# Reshaping a nanobody against a Rhodobacterales CAP domain protein

The target is a CAP domain-containing protein from the bacterial order Rhodobacterales. The site of interest spans a helical stretch, an adjacent strand and several surrounding loops. The binder is a 120-residue nanobody.

Target sequence: MRLTKSIVALALGSAILAGCNNTGSAPGPEEVRASVSVAPRAELVAAAIVNAQRKRMGLAELEYAPQVSGIARLFASEVSNQTSLSHQSASGAGPGDRLAAGGVQACTFAENIARGQTSPEDVVQSWMASPPHRANILNSRATQYGLGYDPEGQAWVLLLVKPC

Starting nanobody: QVQLVETGGGLVQAGGSLRLSCAASGNILNLSFMGWFRQAPGKQRELVAAITRAGRTNYADSVKGRFTISRDNTKGSVYLQMNSLKPEDTAVYYCAASKEIGEGQWEAYWGRGTQVTVSS

All structures and binding changes here are computed predictions, with nothing measured at the bench. Residues are numbered sequentially along each chain, without an antibody numbering scheme. Substitutions are always in the nanobody, and each variant is compared with the parent sequence, the best design up to that point.

## F33->V + I51->V

In the binder's CDR1, F33 lies against target helix residues G96, D97 and A100, while I51 in CDR2 only grazes D97. With valine at both positions, the modelled interaction gets weaker.

V33 reaches only D97, and V51 has no consistent partner. Valine probably covers too little of the helix to replace an aromatic ring, though either substitution could contribute.

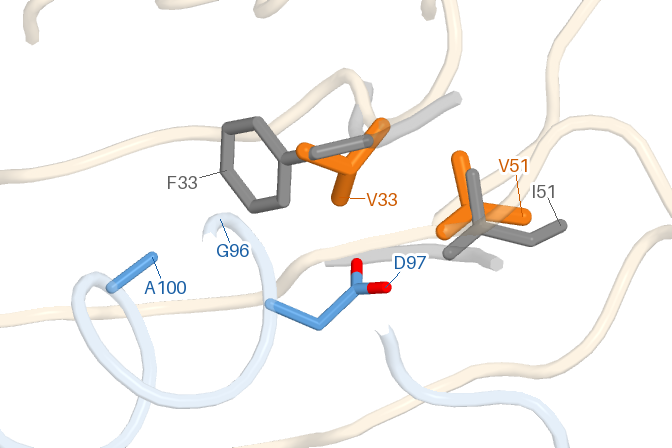
F33->V + I51->V near target G96, D97 and A100, with old side chains in gray, new ones in orange and target residues in blue. Only one of the repeated predictions is pictured each time, with dashes for its possible hydrogen bonds; the text counts only contacts that most of the models share.

## T52->S + G104->N

CDR2's T52 brushes target G92, A93 and D97. G104, in CDR3, makes backbone hydrogen bonds with target E111 and N136. The variant is expected to be a much weaker binder.

The model cannot place it reliably, so there are no new contacts to read. Losing threonine's methyl group or glycine's flexibility could each be responsible.

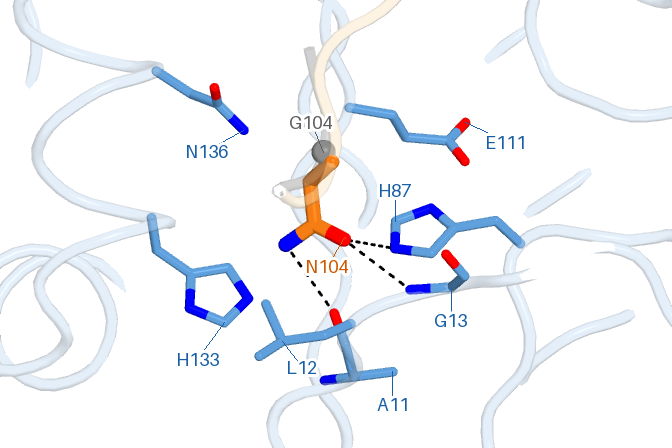
G104->N with target residues including H87, E111, H133 and N136.

## T57->S + S98->A

T57 in CDR2 lightly touches target S25, and S98 in CDR3 rests against F109 on the target strand. Trimming both weakens the predicted interaction.

S57 now grazes G24, A98 still meets F109, and the binder's W106 adds contact with target A110. These small changes do not explain the decline.

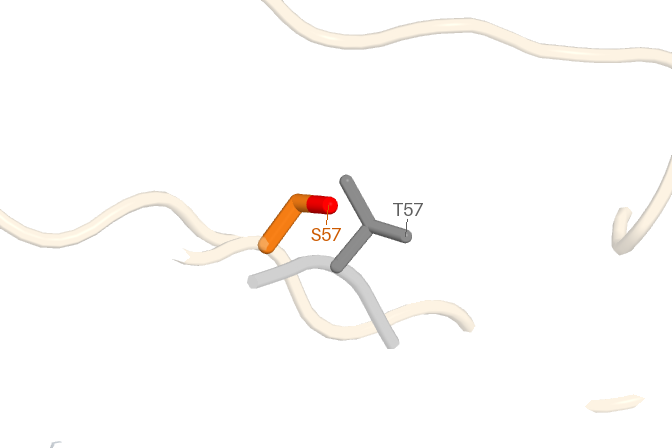
T57->S, with no target residue close enough to be drawn.

## A54->V + Q105->L

A54 in CDR2 has no regular contact with the target, while the binder's Q105, in CDR3, sits against target A110. Here the modelled interaction gets much stronger, and this variant becomes the parent sequence.

V54 still has no partner, and L105 still meets A110. Leucine may suit that small nonpolar neighbour better than a polar amide does, but the contacts are unchanged and neither substitution is tested alone.

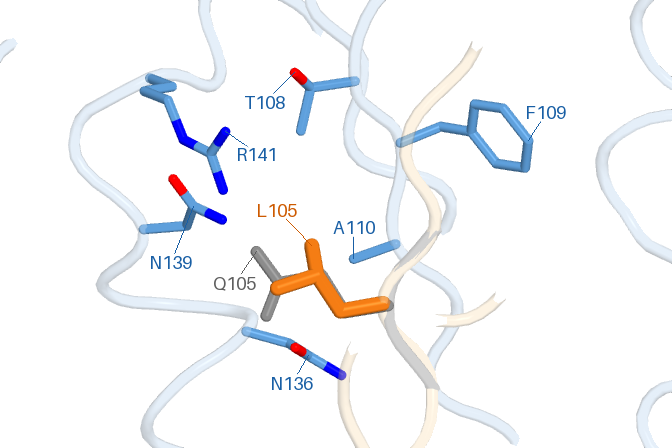
Q105->L beside target T108, F109, A110, N136, N139 and R141.

## N58->L + E107->L

N58 in CDR2 contacts target loop residue S25, and E107 in CDR3 forms a salt bridge with target R141. Two leucines make for a far weaker predicted binder.

No trustworthy bound structure emerges. Leucine cannot pair with arginine's charge, which is a plausible cost, but it may also be a poor match for the polar loop.

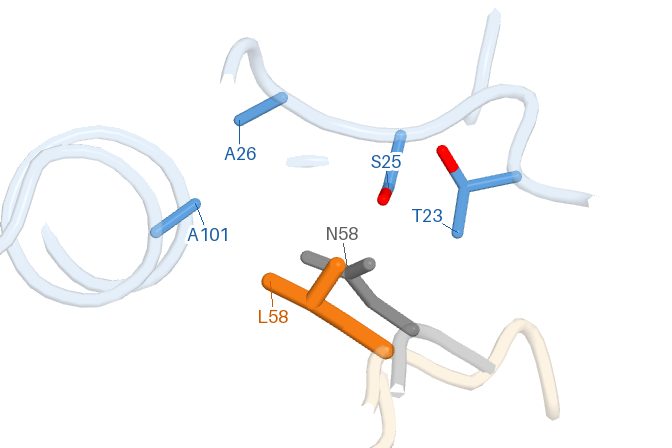
N58->L near target T23, S25, A26 and A101.

## F33->P + S98->A

The binder's F33 covers the target helix at G96, D97 and A100, and its S98 touches target F109. The modelled interaction weakens sharply, and the position of the nanobody becomes uncertain.

Proline removes the aromatic face and constrains the CDR1 backbone, making it a likely culprit. However, S98->A has now appeared in two unfavorable pairs and cannot be cleared.

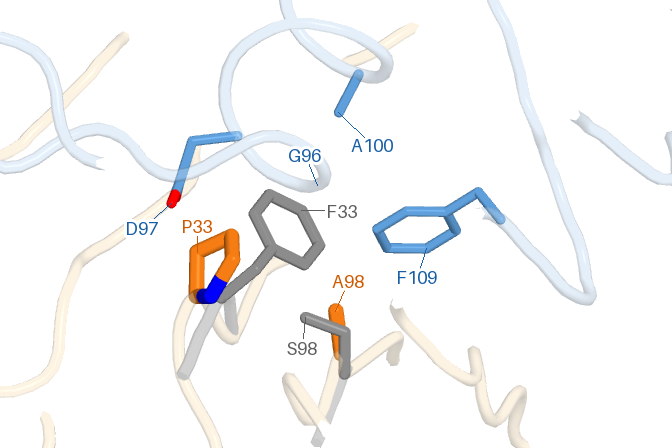
F33->P + S98->A laid onto the parent's pose, with target G96, D97, A100 and F109.

## N58->V + W106->I

N58 touches target S25. W106, in CDR3, nestles against target H87, P95 and F109 and shares a backbone hydrogen bond with F109. This pair is expected to bind much more weakly.

The prediction settles on no dependable arrangement. Isoleucine is probably too small to span the surface that tryptophan covers, although the valine may add to the loss.

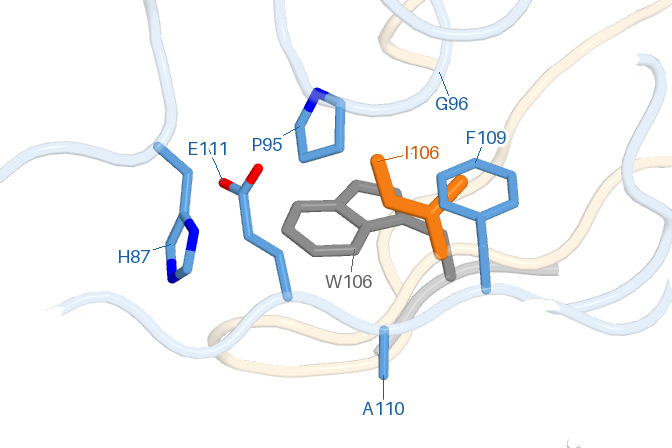
W106->I laid onto the parent's pose, among target H87, P95, G96, F109, A110 and E111.

## I101->F + E107->M

Both CDR3 residues approach target R141, I101 with a glancing contact and E107 with its salt bridge. Predicted binding falls steeply, again without a reliable bound structure.

Methionine has glutamate's reach but no charge, so the missing salt bridge is a reasonable suspect. The bulkier phenylalanine could also disturb the loop.

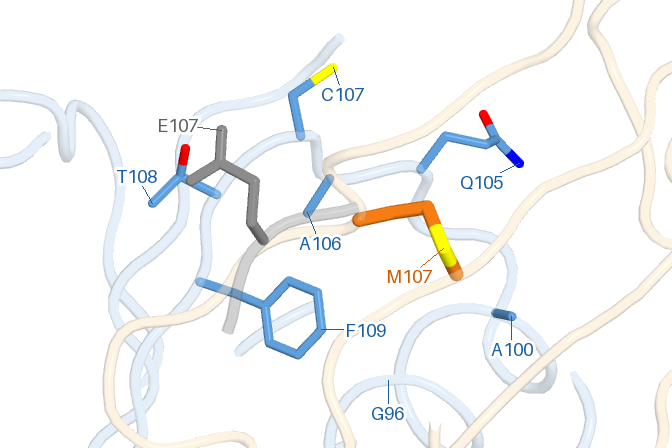
E107->M laid onto the parent's pose, near target residues including A106, C107, T108 and F109.

## R56->L + N58->I

In CDR2, R56 leans on target S91 and N58 on target S25. Making both hydrophobic leaves the modelled interaction much weaker.

L56 keeps S91, but I58 contacts the helix at D97 and A101 instead of S25, and the binder's T52 loses target G92. These serine- and glycine-rich target loops may prefer polar neighbours, and isoleucine offers nothing to the charge on D97.

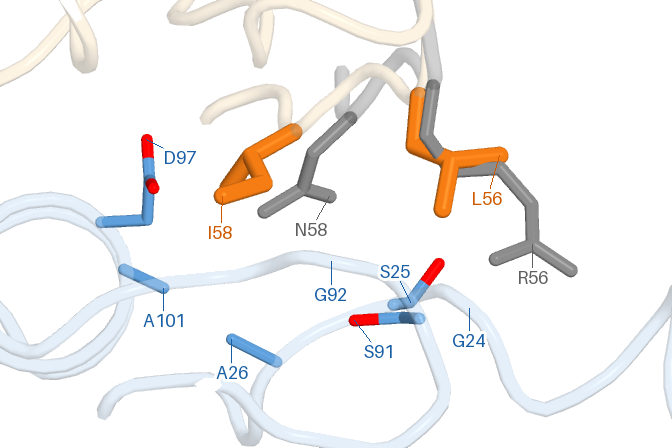
R56->L + N58->I with target residues including S25, S91, G92, D97 and A101.

## E107->A + A108->I

Next to E107 and its salt bridge to target R141, the binder's A108 lies against target C107, backbone bonded to backbone. The result is expected to be a considerably weaker binder.

A107 merely brushes C107, and the salt bridge is gone. I108 keeps the backbone bond but leans on target F109, which the binder's S98 no longer touches. A new hydrogen bond from R56 to the target's G24 backbone apparently cannot offset the lost charge pair, crowding by isoleucine, or both.

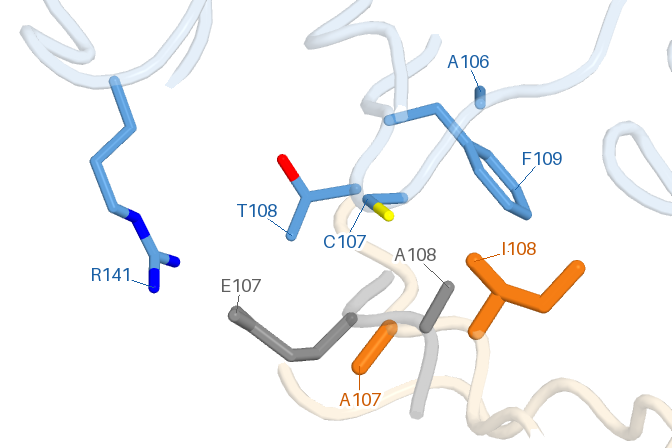
E107->A + A108->I beside target A106, C107, T108, F109 and R141.

## I51->L + G104->F

I51 skims target D97, and G104 hydrogen-bonds through its backbone to target E111 and N136. The modelled interaction gets weaker.

L51 has no lasting contact. F104 keeps both bonds and adds target H87, P132 and H133, while the binder's M34 gains G96 and its A108 gains F109. However, F33 loses its whole patch on the helix. There is evidently room for a ring at 104 in the model, but the new contacts seem not to repay that loss.

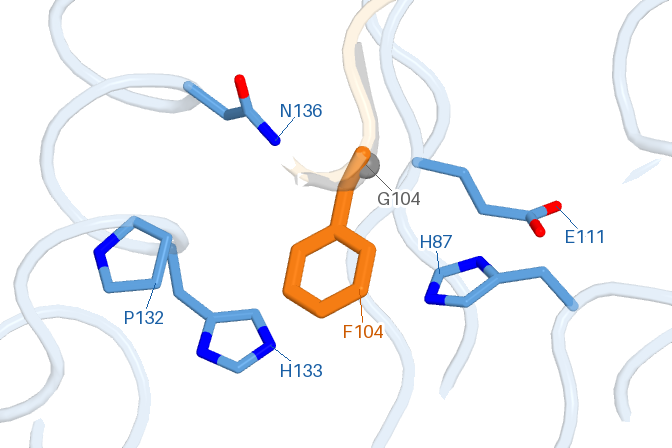
G104->F among target H87, E111, P132, H133 and N136.

## F33->Y

This substitution adds just a hydroxyl to the ring that lies on target G96, D97 and A100. The variant is predicted to be a much weaker binder.

Y33 touches the same residues, so the contacts do not account for the drop. One possibility is that the hydroxyl is partly buried without a good hydrogen-bond partner.

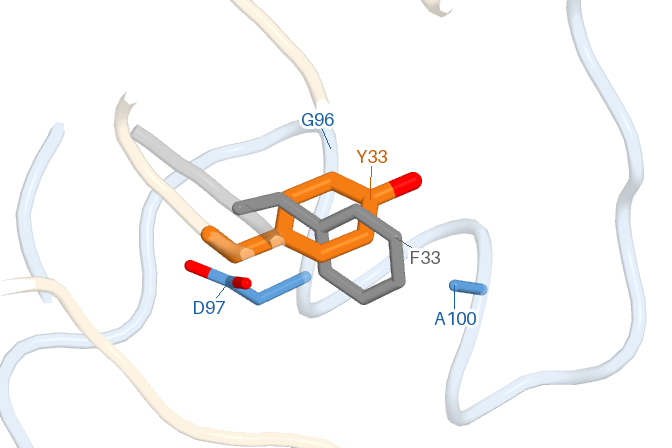
F33->Y against target G96, D97 and A100.

## F33->R

Arginine puts a positive charge in place of the ring over target G96, D97 and A100. The modelled interaction gets far weaker.

R33 forms a salt bridge with D97 and a hydrogen bond to the G92 backbone, but the nanobody shifts. Its F37, T52 and R56 lose target Q105, G92 and S91, respectively. An attractive local charge pair seems to come at the expense of the wider fit.

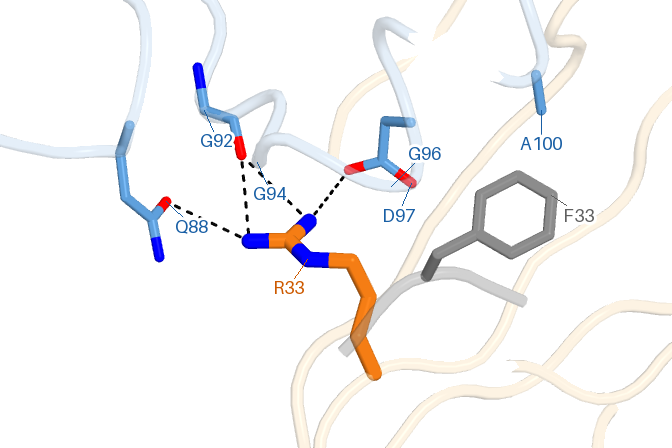
F33->R with target Q88, G92, G94, G96, D97 and A100.

## T57->A

The binder's T57 makes only faint contact with target G24 and S25. With alanine there, the predicted interaction gets stronger, and the substitution joins the parent sequence.

A57 is just as peripheral, but its neighbour N58 gains contact with G24 and a hydrogen bond to the S25 backbone. A smaller side chain may let CDR2 settle against this loop. Serine is small too, but it retains a hydroxyl and is tested only alongside S98->A.

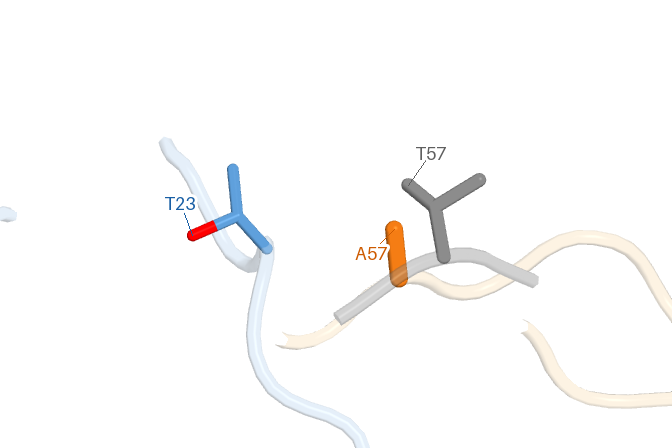
T57->A near target T23.

## T52->R + E103->D

T52 now sits snugly against target G92, A93 and D97. CDR3's E103 contacts target P132 and bonds through its backbone to N136. Expected binding is much weaker for this pair.

D103 preserves those contacts. R52 hydrogen-bonds to the G92 backbone and still touches D97, but loses A93. Elsewhere, F33 loses target G96, framework F37 loses target Q105, and framework R45 loses its hydrogen bond to that glutamine. The long arginine may be prying the surfaces apart.

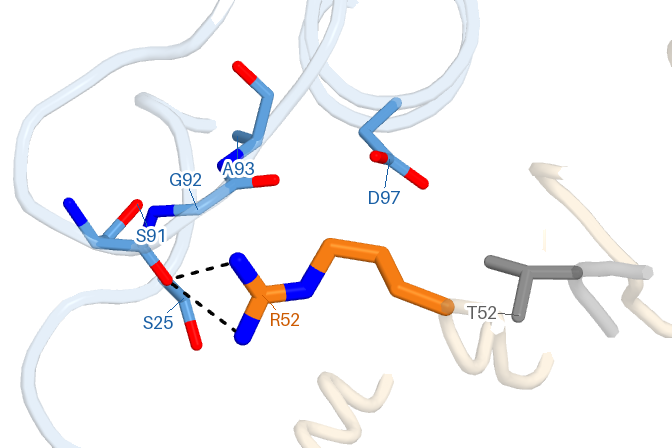
T52->R near target S25, S91, G92, A93 and D97.

## F33->Y + N58->G

F33 lies on the target helix, while N58 touches target G24 and S25 and hydrogen-bonds with S25 and A26. The modelled interaction weakens greatly.

Y33 misses G96, and G58 only skims G24. The binder's F37 trades target Q105 for A100, E107 loses a hydrogen bond to T108, and W110 loses C164. Tyrosine is already costly alone, so the price of removing asparagine's hydrogen bonds is unclear.

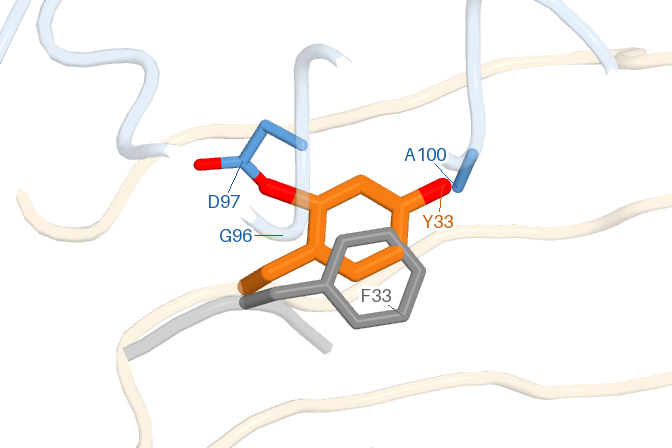
F33->Y beside target G96, D97 and A100.

## T52->S + S98->D

T52 fits against target G92, A93 and D97, and S98 against target F109. This variant is expected to be a markedly weaker binder.

S52 only grazes its neighbours, and N58 loses G24 and its bond to the S25 backbone. D98 still touches F109. Threonine's methyl may help seat CDR2, and a charge beside a nonpolar ring is probably unwelcome, but the two effects cannot be separated.

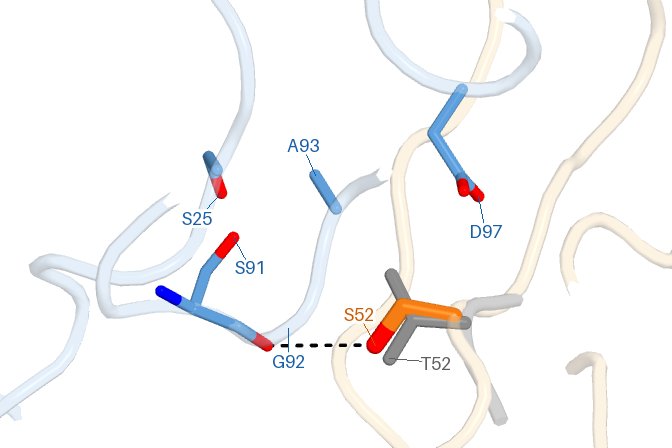
T52->S with target S25, S91, G92, A93 and D97.

## S32->D + A108->S

S32 in CDR1 has no stable target partner, and the binder's A108 pairs with target C107. The modelled interaction gets stronger, so both substitutions are kept.

D32 lightly touches target Q88. S108 retains the C107 contacts and adds a hydrogen bond to the target's A106 backbone. A small hydroxyl seems well suited to this strand edge, though D32 may share the credit.

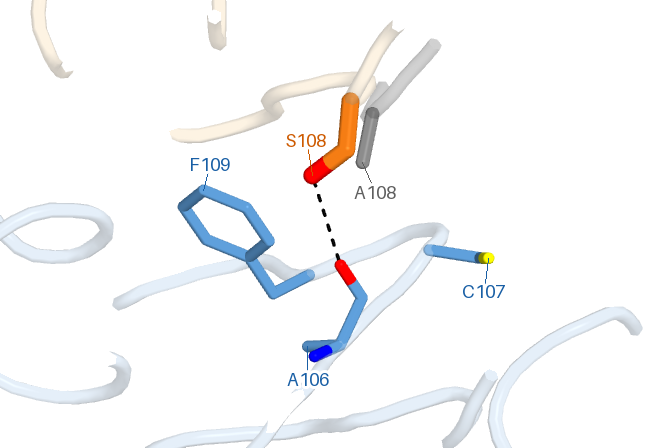
A108->S beside target A106, C107 and F109.

## The final design and what this target wants

The best design carries S32->D + A54->V + T57->A + Q105->L + A108->S. It is expected to be a much stronger binder than the starting nanobody, and its interface is predicted with confidence.

Final nanobody: QVQLVETGGGLVQAGGSLRLSCAASGNILNLDFMGWFRQAPGKQRELVAAITRVGRANYADSVKGRFTISRDNTKGSVYLQMNSLKPEDTAVYYCAASKEIGEGLWESYWGRGTQVTVSS

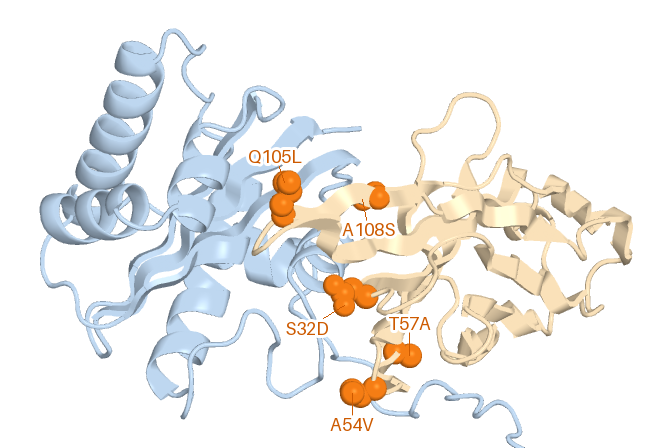
The final complex, with the target in pale blue, the binder in pale orange and side chains that differ from the start as orange spheres.

The predictions favor a CDR3 that runs along the target strand, with backbone bonds from binder positions 104, 106 and 108 to target E111, F109 and C107. The preferred side chains are glycine at 104, a broad tryptophan at 106 against target H87, P95 and F109, glutamate at 107 for target R141, and small residues such as serine at 98 and 108. Leucine at 105 and valine at 54 are favored as a pair, as are aspartate at 32 and serine at 108. Most of this evidence comes from paired substitutions, so individual preferences are tentative.

On the target helix, the clearest predicted preference is phenylalanine at binder position 33, where even tyrosine is costly. CDR2 does best with threonine at 52, alanine at 57 and the polar R56 and N58, although N58's loop contacts are not a steady feature of the final model. Framework residues F37, R45 and W110 complete the interface at target Q105 and C164.

The predictions argue against removing the charge at binder position 107, shrinking W106, making 56 and 58 hydrophobic, or placing arginine at 33 or 52. A new contact appears to help only when the existing fit on the helix and strand survives.